Q: The surface this antibody Fv covers on its target, a bacterial multiubiquitin domain-containing protein, is mostly strands and loops, with acidic side chains among nonpolar ones.

The target is: MAKDEYIIAVNATEYTLENETVTYEQVVKLAYPDAEIGGNNTFAVTFEHAKEPKQGTLAEGGSVQVKKRNTEFDVVPANRA

The starting binder is: VH: QVQLQQSGADLVRPGASVKLSCTASGFTFTSLLLHWVKQRPEQGLEWIGRILLDSGISKYAPKFQDKATLTADTSSNTAYLQLSSLTSEDTAVYYCGRLAKGGSWGQGTTLTVSS VL: DIVMTQSQKLMSTSVGDRVSITCKASQIVVINVAWYQQKPGQSPKPLIYLASRRQTGVPDRFTGSGSGTDFTLTINNVQSDDLADYFCLQYLIYPYTFGAGTKLELK

Modelled complex:
Amino acid sequence: MAKDEYIIAVNATEYTLENETVTYEQVVKLAYPDAEIGGNNTFAVTFEHAKEPKQGTLAEGGSVQVKKRNTEFDVVPANRA
Amino acid sequence: QVQLQQSGADLVRPGASVKLSCTASGFTFTSLLLHWVKQRPEQGLEWIGRILLDSGISKYAPKFQDKATLTADTSSNTAYLQLSSLTSEDTAVYYCGRLAKGGSWGQGTTLTVSS
Amino acid sequence: DIVMTQSQKLMSTSVGDRVSITCKASQIVVINVAWYQQKPGQSPKPLIYLASRRQTGVPDRFTGSGSGTDFTLTINNVQSDDLADYFCLQYLIYPYTFGAGTKLELK
């Protein structure tokens, strides 16, 4: 049975996903596999070339509908004092 | 594993333009994120930019914004680096590659800019 | 731009030794550092990504460590095949930047 493939870029690297919906947690774990999410562990996540909205900021608890190709994410740990 | 084959060495005159190629092979024709890097003996390695092969969407280091143009042809799985207004500073080896996880690099293309 | 400083340009060693190659970032890059090996006439070969994760096929005598600004590539039990130039790369903030390299040679 053929499955859908969604290829996204996260920072310097491409990844293949099976679902069109990509969560904040999923993309953070792709960028930083050992990350613990929650509390003071926050990440700035921006995206481009998604479905709708086409670009923006992905907040904790949020998700983005990605295209089969071309959707890009940049993930940077949030600045903490 | 993705294999990257780059175009052969080139000798060009100042003021010209050149288009270097990088062809991906070895398995699927999925979207690849390809990076371009310039290497000179005294200046080391410099990141030029990167392109999503399938869409042609690209990003550039500011230093190369007006020098380099990245393009792609999805039908041939080929990425291109075009360099314009060539000077002796453009004499270098140019690599295409995948960075970070699962990285691999092409064999490099030597460009010589000489009068 | 983030400057990646490899303070030692040349290191002499002997087969069987342990060697540590350092790389210091001018700003915090968290763990977004990669290491590459390059031999004369060859393209760079990927060794490490995310500061400490080995690429597939890289021998376990190569280890990466560090976070923030200070990073180290350690080669245990150096072999003659390990004689090469070694470069670090930060890939957190555009433009991505490389260290100037450390050449490892036999004593």

How should I read your answers?

A: All structures and binding outcomes here are computed, not measured. H: and L: mark the binder's heavy and light chains, target residues have no prefix, and numbering is sequential along each chain. Each mutant is built on the running best and compared with it.

Q: H:H35 hydrogen-bonds to the A12 backbone, and both it and L:Y91 rest against A12. Would dropping H:H35L + L:Y91F from the panel mean missing a better binder?

A: No, drop it; predicted binding declines sharply. No reliable pose emerges. Both substitutions remove polar groups, and leucine cannot make the histidine's hydrogen bond, which may be part of the cost.

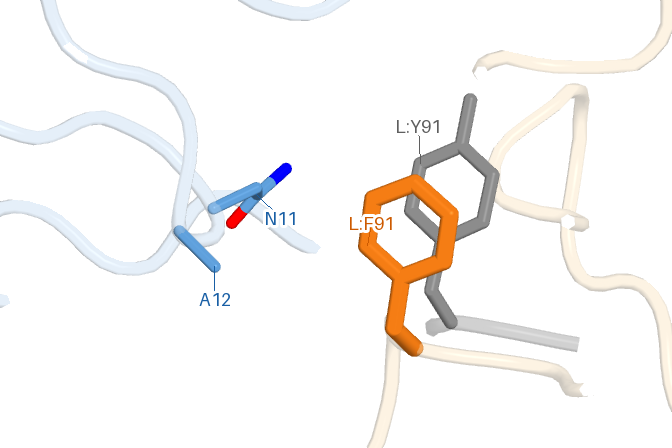
L:Y91F beside N11 and A12, with the old side chain gray, the new one orange and target residues blue. Here and below, any dashes link polar atoms that lie close in one sampled model; only those that persist from model to model count as bonds in the text.

Q: H:R98 forms a salt bridge with E14, while L:N32 touches and hydrogen-bonds to Y32. Does H:R98N + L:N32E disrupt association?

A: Yes, modelled association is severely disrupted, and the pose is uncertain. The pair makes the binder more negative, which may suit this acidic surface poorly, but neither substitution is isolated.

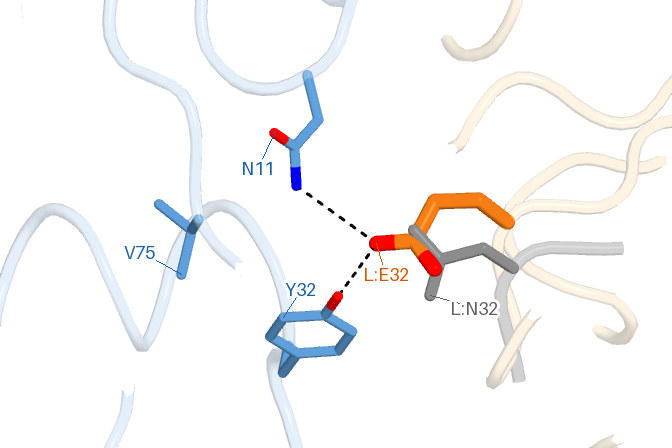
L:N32E with N11, Y32 and V75.

Q: H:S31 lies against I7, and H:L99 grazes A12 and T13. Is H:S31K + H:L99R likely to gain or lose affinity?

A: It is predicted to lose a great deal. Without a trustworthy pose, I can only suggest that long, charged side chains are hard to accommodate at one or both positions.

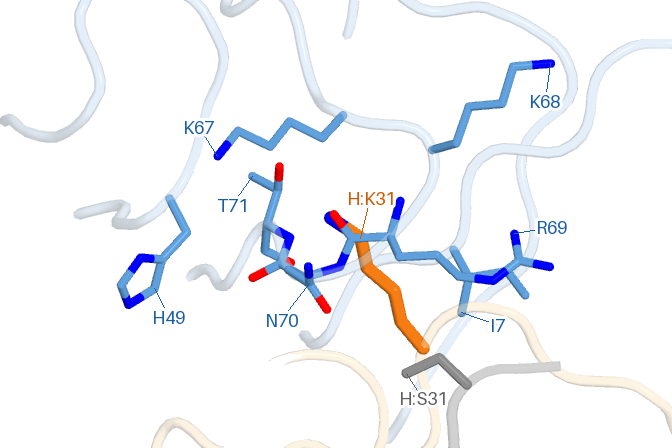
H:S31K laid onto the earlier pose, near I7, R69 and N70.

Q: H:L52 in CDR-H2 contacts N70 and E72, and L:Y91 in CDR-L3 contacts A12. Rank H:L52W + L:Y91H against the running best.

A: The mutant is predicted to bind more strongly and becomes the running best. H:W52 keeps the leucine's partners, reaches strand residues I7, I8 and A9, and hydrogen-bonds to E72. L:H91 bonds to the N11 backbone, and L:N32 also bonds to N11, while H:S31 and H:L33 give up some packing. Broader coverage and new hydrogen bonds plausibly outweigh those losses.

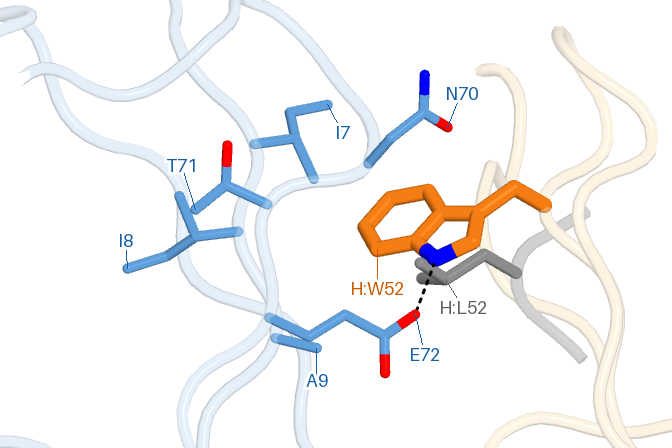
H:L52W with I7, I8, A9, N70 and E72.

Q: Take H:W52F alone, replacing the ring that spans I7 to A9, N70 and E72. Does it improve binding, or is it a liability?

A: It's a predicted liability. Phenylalanine still touches N70 and E72 but loses I7 to A9 and the hydrogen bond. An aromatic ring seems insufficient here without tryptophan's reach and NH donor.

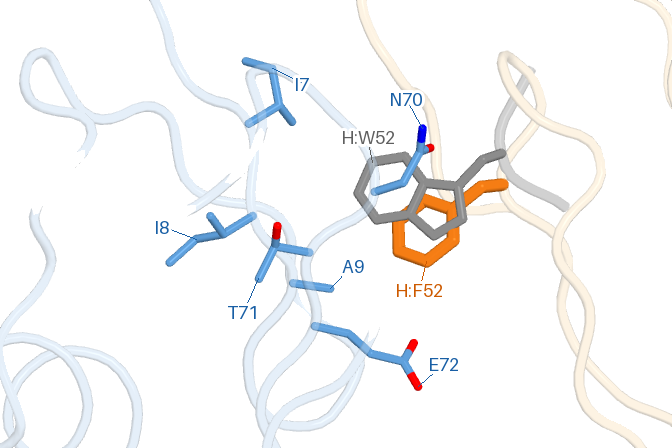
H:W52F with I7, I8, A9, N70 and E72.

Q: In CDR-H1, H:L32 leans on R69, and H:L33 touches E14 and bonds to it through the backbone. Would I miss a better binder by skipping H:L32F + H:L33D?

A: No, computed binding falls steeply, with no dependable pose. Aspartate beside E14 could be repelled, though the bulky phenylalanine may also contribute.

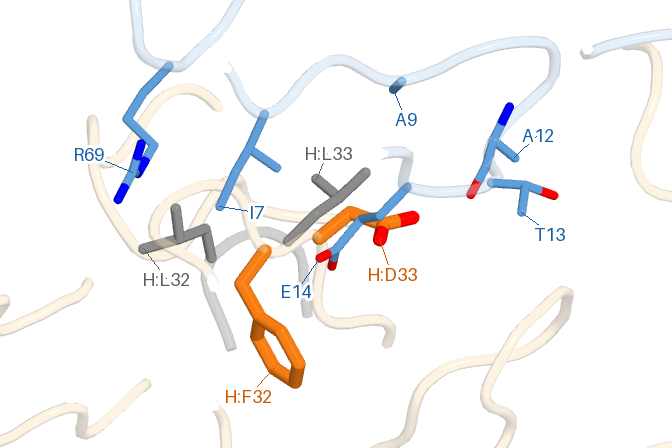
H:L32F + H:L33D laid onto the earlier pose, near I7, E14 and R69.

Q: H:R50 and H:R98 form salt bridges with E72 and E14, respectively. Does H:R50G + H:R98A disrupt association?

A: No, predicted association is essentially unaffected, and the running best stays. Neither replacement holds a steady contact; H:K101 picks up Y15 as H:L33 loses its packing with E14. These bridges may barely repay the cost of stripping water from their charges.

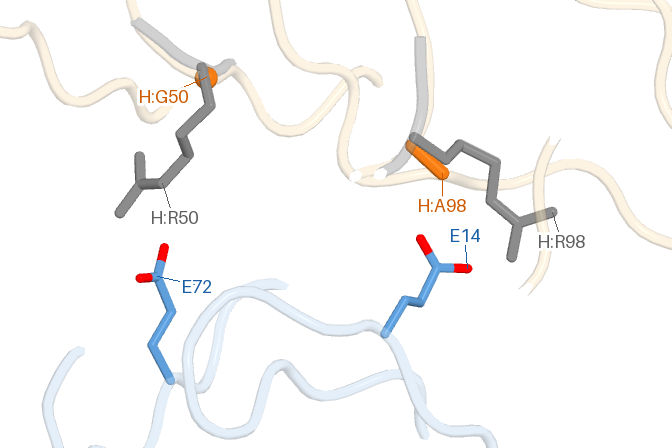
H:R50G + H:R98A with E14 and E72.

Q: H:D54 sits against R69, and L:I31 against Y32. Assess H:D54G + L:I31R for a gain or loss of affinity.

A: A loss is expected. Glycine has no steady contact, and arginine only brushes Y32. Weaker packing at either site could be responsible, even though H:S31 now meets R69.

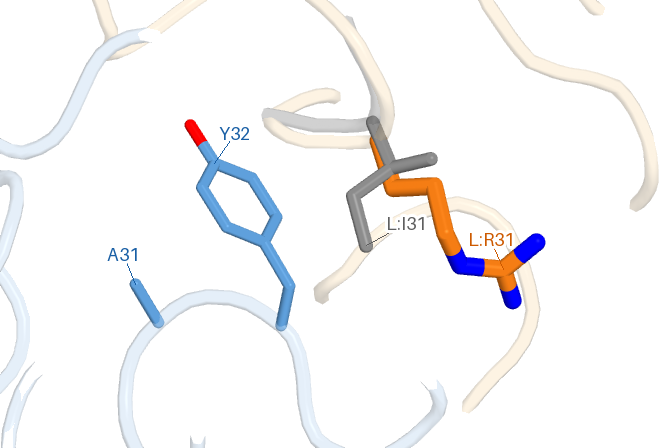
L:I31R with A31 and Y32.

Q: H:L33H changes only the leucine that touches E14 and bonds to it through the backbone. Which binds more strongly, mutant or running best?

A: The running best, by prediction. Histidine keeps both interactions, so the contacts don't explain the decline. Leucine's shape or nonpolar character may simply fit better.

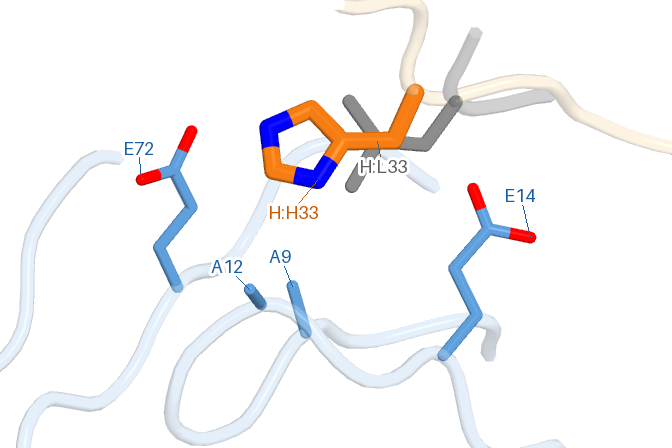
H:L33H with A9, A12, E14 and E72.

Q: L:V30 in CDR-L1 touches Y32 and P77. Is L:V30W an improvement or a liability?

A: It improves predicted binding and is carried forward. Tryptophan keeps P77 but loses Y32, so the gain does not come from extra partners. Aromatic faces pair well with proline rings, and a broader contact with P77 is a plausible reason.

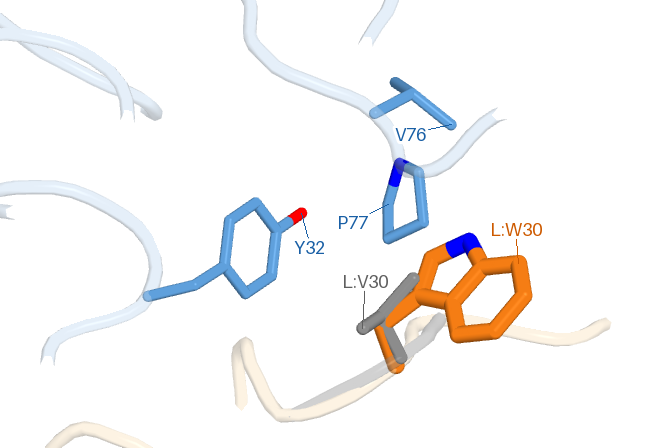
L:V30W with Y32, V76 and P77.

Q: H:D54S changes the aspartate resting on R69. If I leave it off the panel, do I miss a better binder?

A: No, it is modelled to bind about the same, so aspartate stays. Serine keeps R69 and adds a hydrogen bond to N70. A small polar side chain seems sufficient, with or without charge.

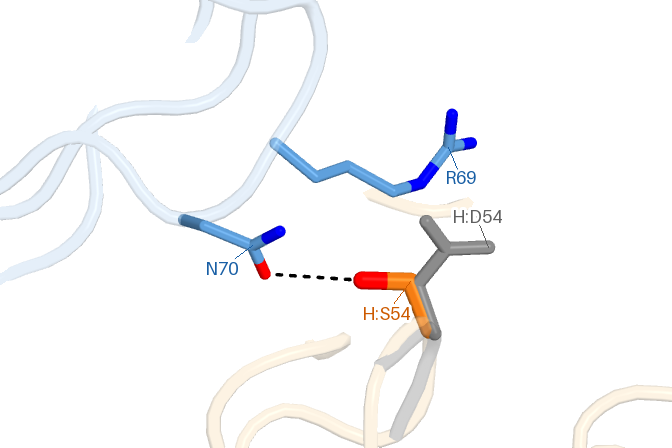
H:D54S with R69 and N70.

Q: H:R50L + H:R98Q replaces the arginines paired with E72 and E14. Is association disrupted?

A: No, it holds in the prediction, and nothing is carried forward. The replacements only skim those glutamates, while H:H35 gains a bond to the A12 backbone. Again, both salt bridges look dispensable.

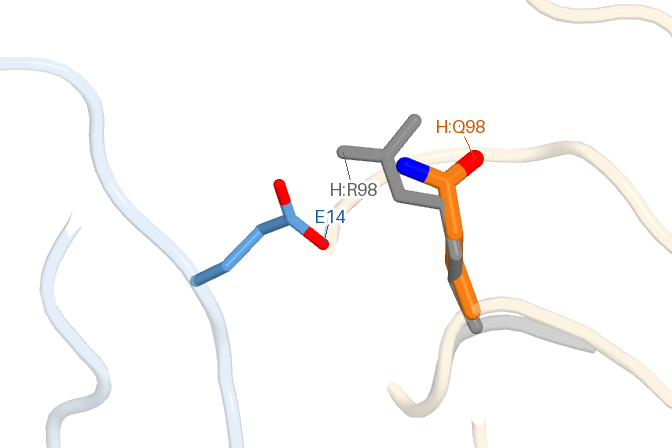
H:R98Q with E14.

Q: H:K101 in CDR-H3 lies against T13 and Y15. Is H:K101H likely to gain or lose affinity?

A: Likely neither; predicted affinity holds, and lysine stays. Histidine keeps T13 and lets go of Y15, suggesting that this contact with Y15 adds little.

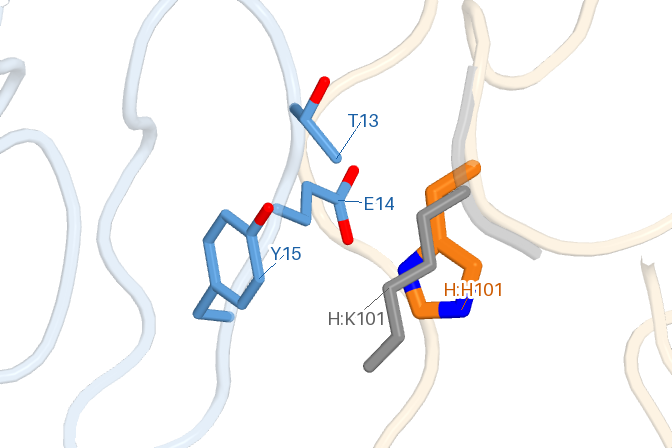
H:K101H with T13, E14 and Y15.

Q: H:L32 contacts R69, and L:L50 in CDR-L2 contacts P33. How does H:L32V + L:L50F rank against the running best?

A: The running best is predicted to bind far more strongly. Valine leaves R69 and just grazes E14, phenylalanine stays on P33, and L:N32 loses its bond to N11. Contacts appear elsewhere, including hydrogen bonds to R69 and N70, so neither the size of the drop nor which substitution causes it is clear.

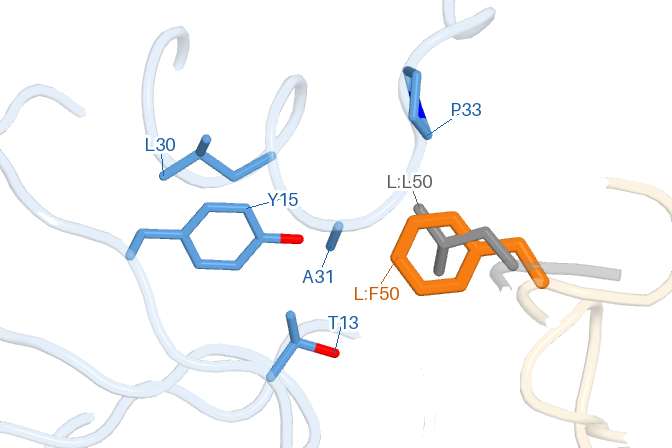
L:L50F with Y15, L30, A31 and P33.

Q: H:S31 now barely reaches E14, while H:R98 forms a salt bridge with it. Does H:S31M + H:R98K help or hurt?

A: Neither; it's computed to be neutral and is not kept. Lysine preserves the bridge, methionine finds no steady partner, and H:L33 loses its contacts with E14. This part of the interface apparently tolerates some rearrangement.

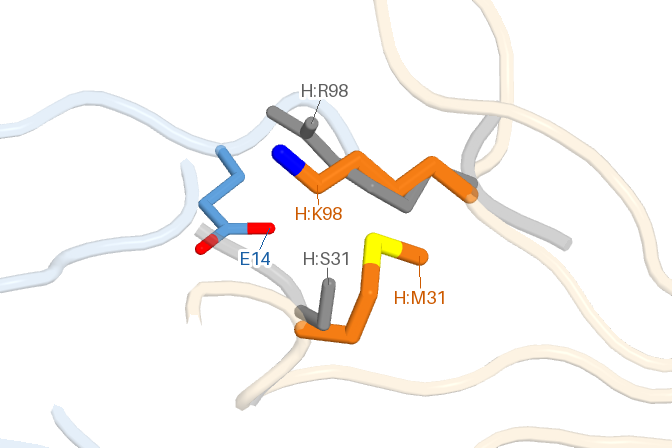
H:S31M + H:R98K with E14.

Q: H:L32 rests on R69, and L:Y94 in CDR-L3 has no steady target contact. Would dropping H:L32P + L:Y94R mean missing a better binder?

A: Yes, keep it; it is predicted to bind better and becomes the running best. Proline retains R69 and adds I7, while arginine forms a salt bridge with D74. Proline may also stiffen CDR-H1, but the credit cannot be divided between the substitutions.

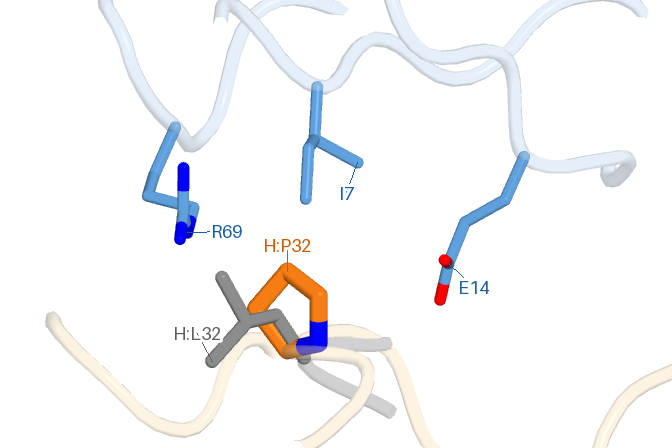
H:L32P with I7, E14 and R69.

Q: H:L99 lightly touches A12 and T13, and L:L50 sits on P33. Does H:L99N + L:L50Q disrupt association?

A: No, modelled association is about unchanged, so the running best stands. H:N99 hydrogen-bonds to T13 and the backbones of A12 and E14. L:Q50 keeps P33 and bonds to Y15 and the helical backbone at L30 and A31. However, the D74 bridge, the H:S31 bond to E14 and the H:K101 contact with T13 disappear. Those losses and the cost of burying polar groups may cancel the gains.

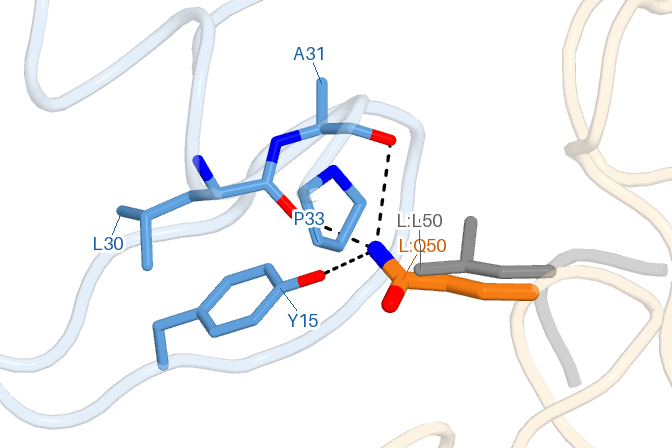
L:L50Q with Y15, L30, A31 and P33.

Q: Which design comes out best overall?

A: The one carrying H:L32P + H:L52W + L:V30W + L:Y91H + L:Y94R. It is predicted to bind far better than the start, with a confidently modelled interface.

Its sequence is: VH: QVQLQQSGADLVRPGASVKLSCTASGFTFTSPLLHWVKQRPEQGLEWIGRIWLDSGISKYAPKFQDKATLTADTSSNTAYLQLSSLTSEDTAVYYCGRLAKGGSWGQGTTLTVSS VL: DIVMTQSQKLMSTSVGDRVSITCKASQIVWINVAWYQQKPGQSPKPLIYLASRRQTGVPDRFTGSGSGTDFTLTINNVQSDDLADYFCLQHLIRPYTFGAGTKLELK

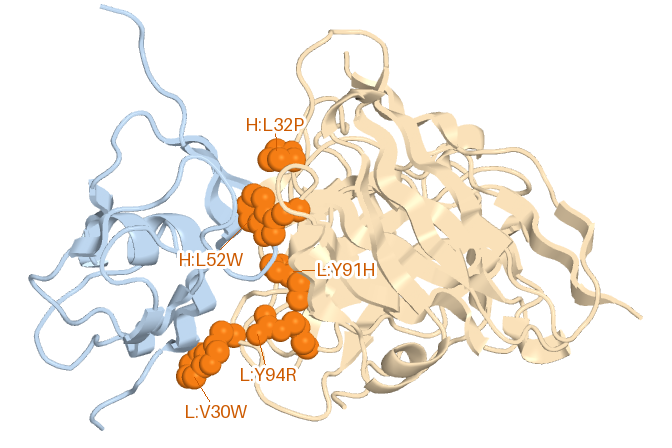
The final complex, with the target pale blue, the binder pale orange and side chains that differ from the start as orange spheres.

Q: What does this target want from a binder?

A: The predictions most clearly favor tryptophan at H:52, spanning I7, I8, N70 and E72 and donating a hydrogen bond, and tryptophan at L:30 against P77. They also prefer leucine to histidine at H:33, beside E14.

Support for H:P32 against I7 and R69, L:R94 opposite D74, and L:H91 at the N11 backbone comes only from paired substitutions. So does the case for keeping H:H35 and L:N32 as hydrogen-bonding partners of the N11–A12 loop and Y32, and nonpolar L:I31 against Y32.

The arginines at H:50 and H:98 look replaceable, H:54 accepts serine, and H:101 accepts histidine. The predictions argue against shrinking H:W52 to phenylalanine and, less certainly, against acids at H:33 or L:32 and long positive side chains at H:31, H:99 or L:31. They favor well-fitted packing over simply adding hydrogen bonds.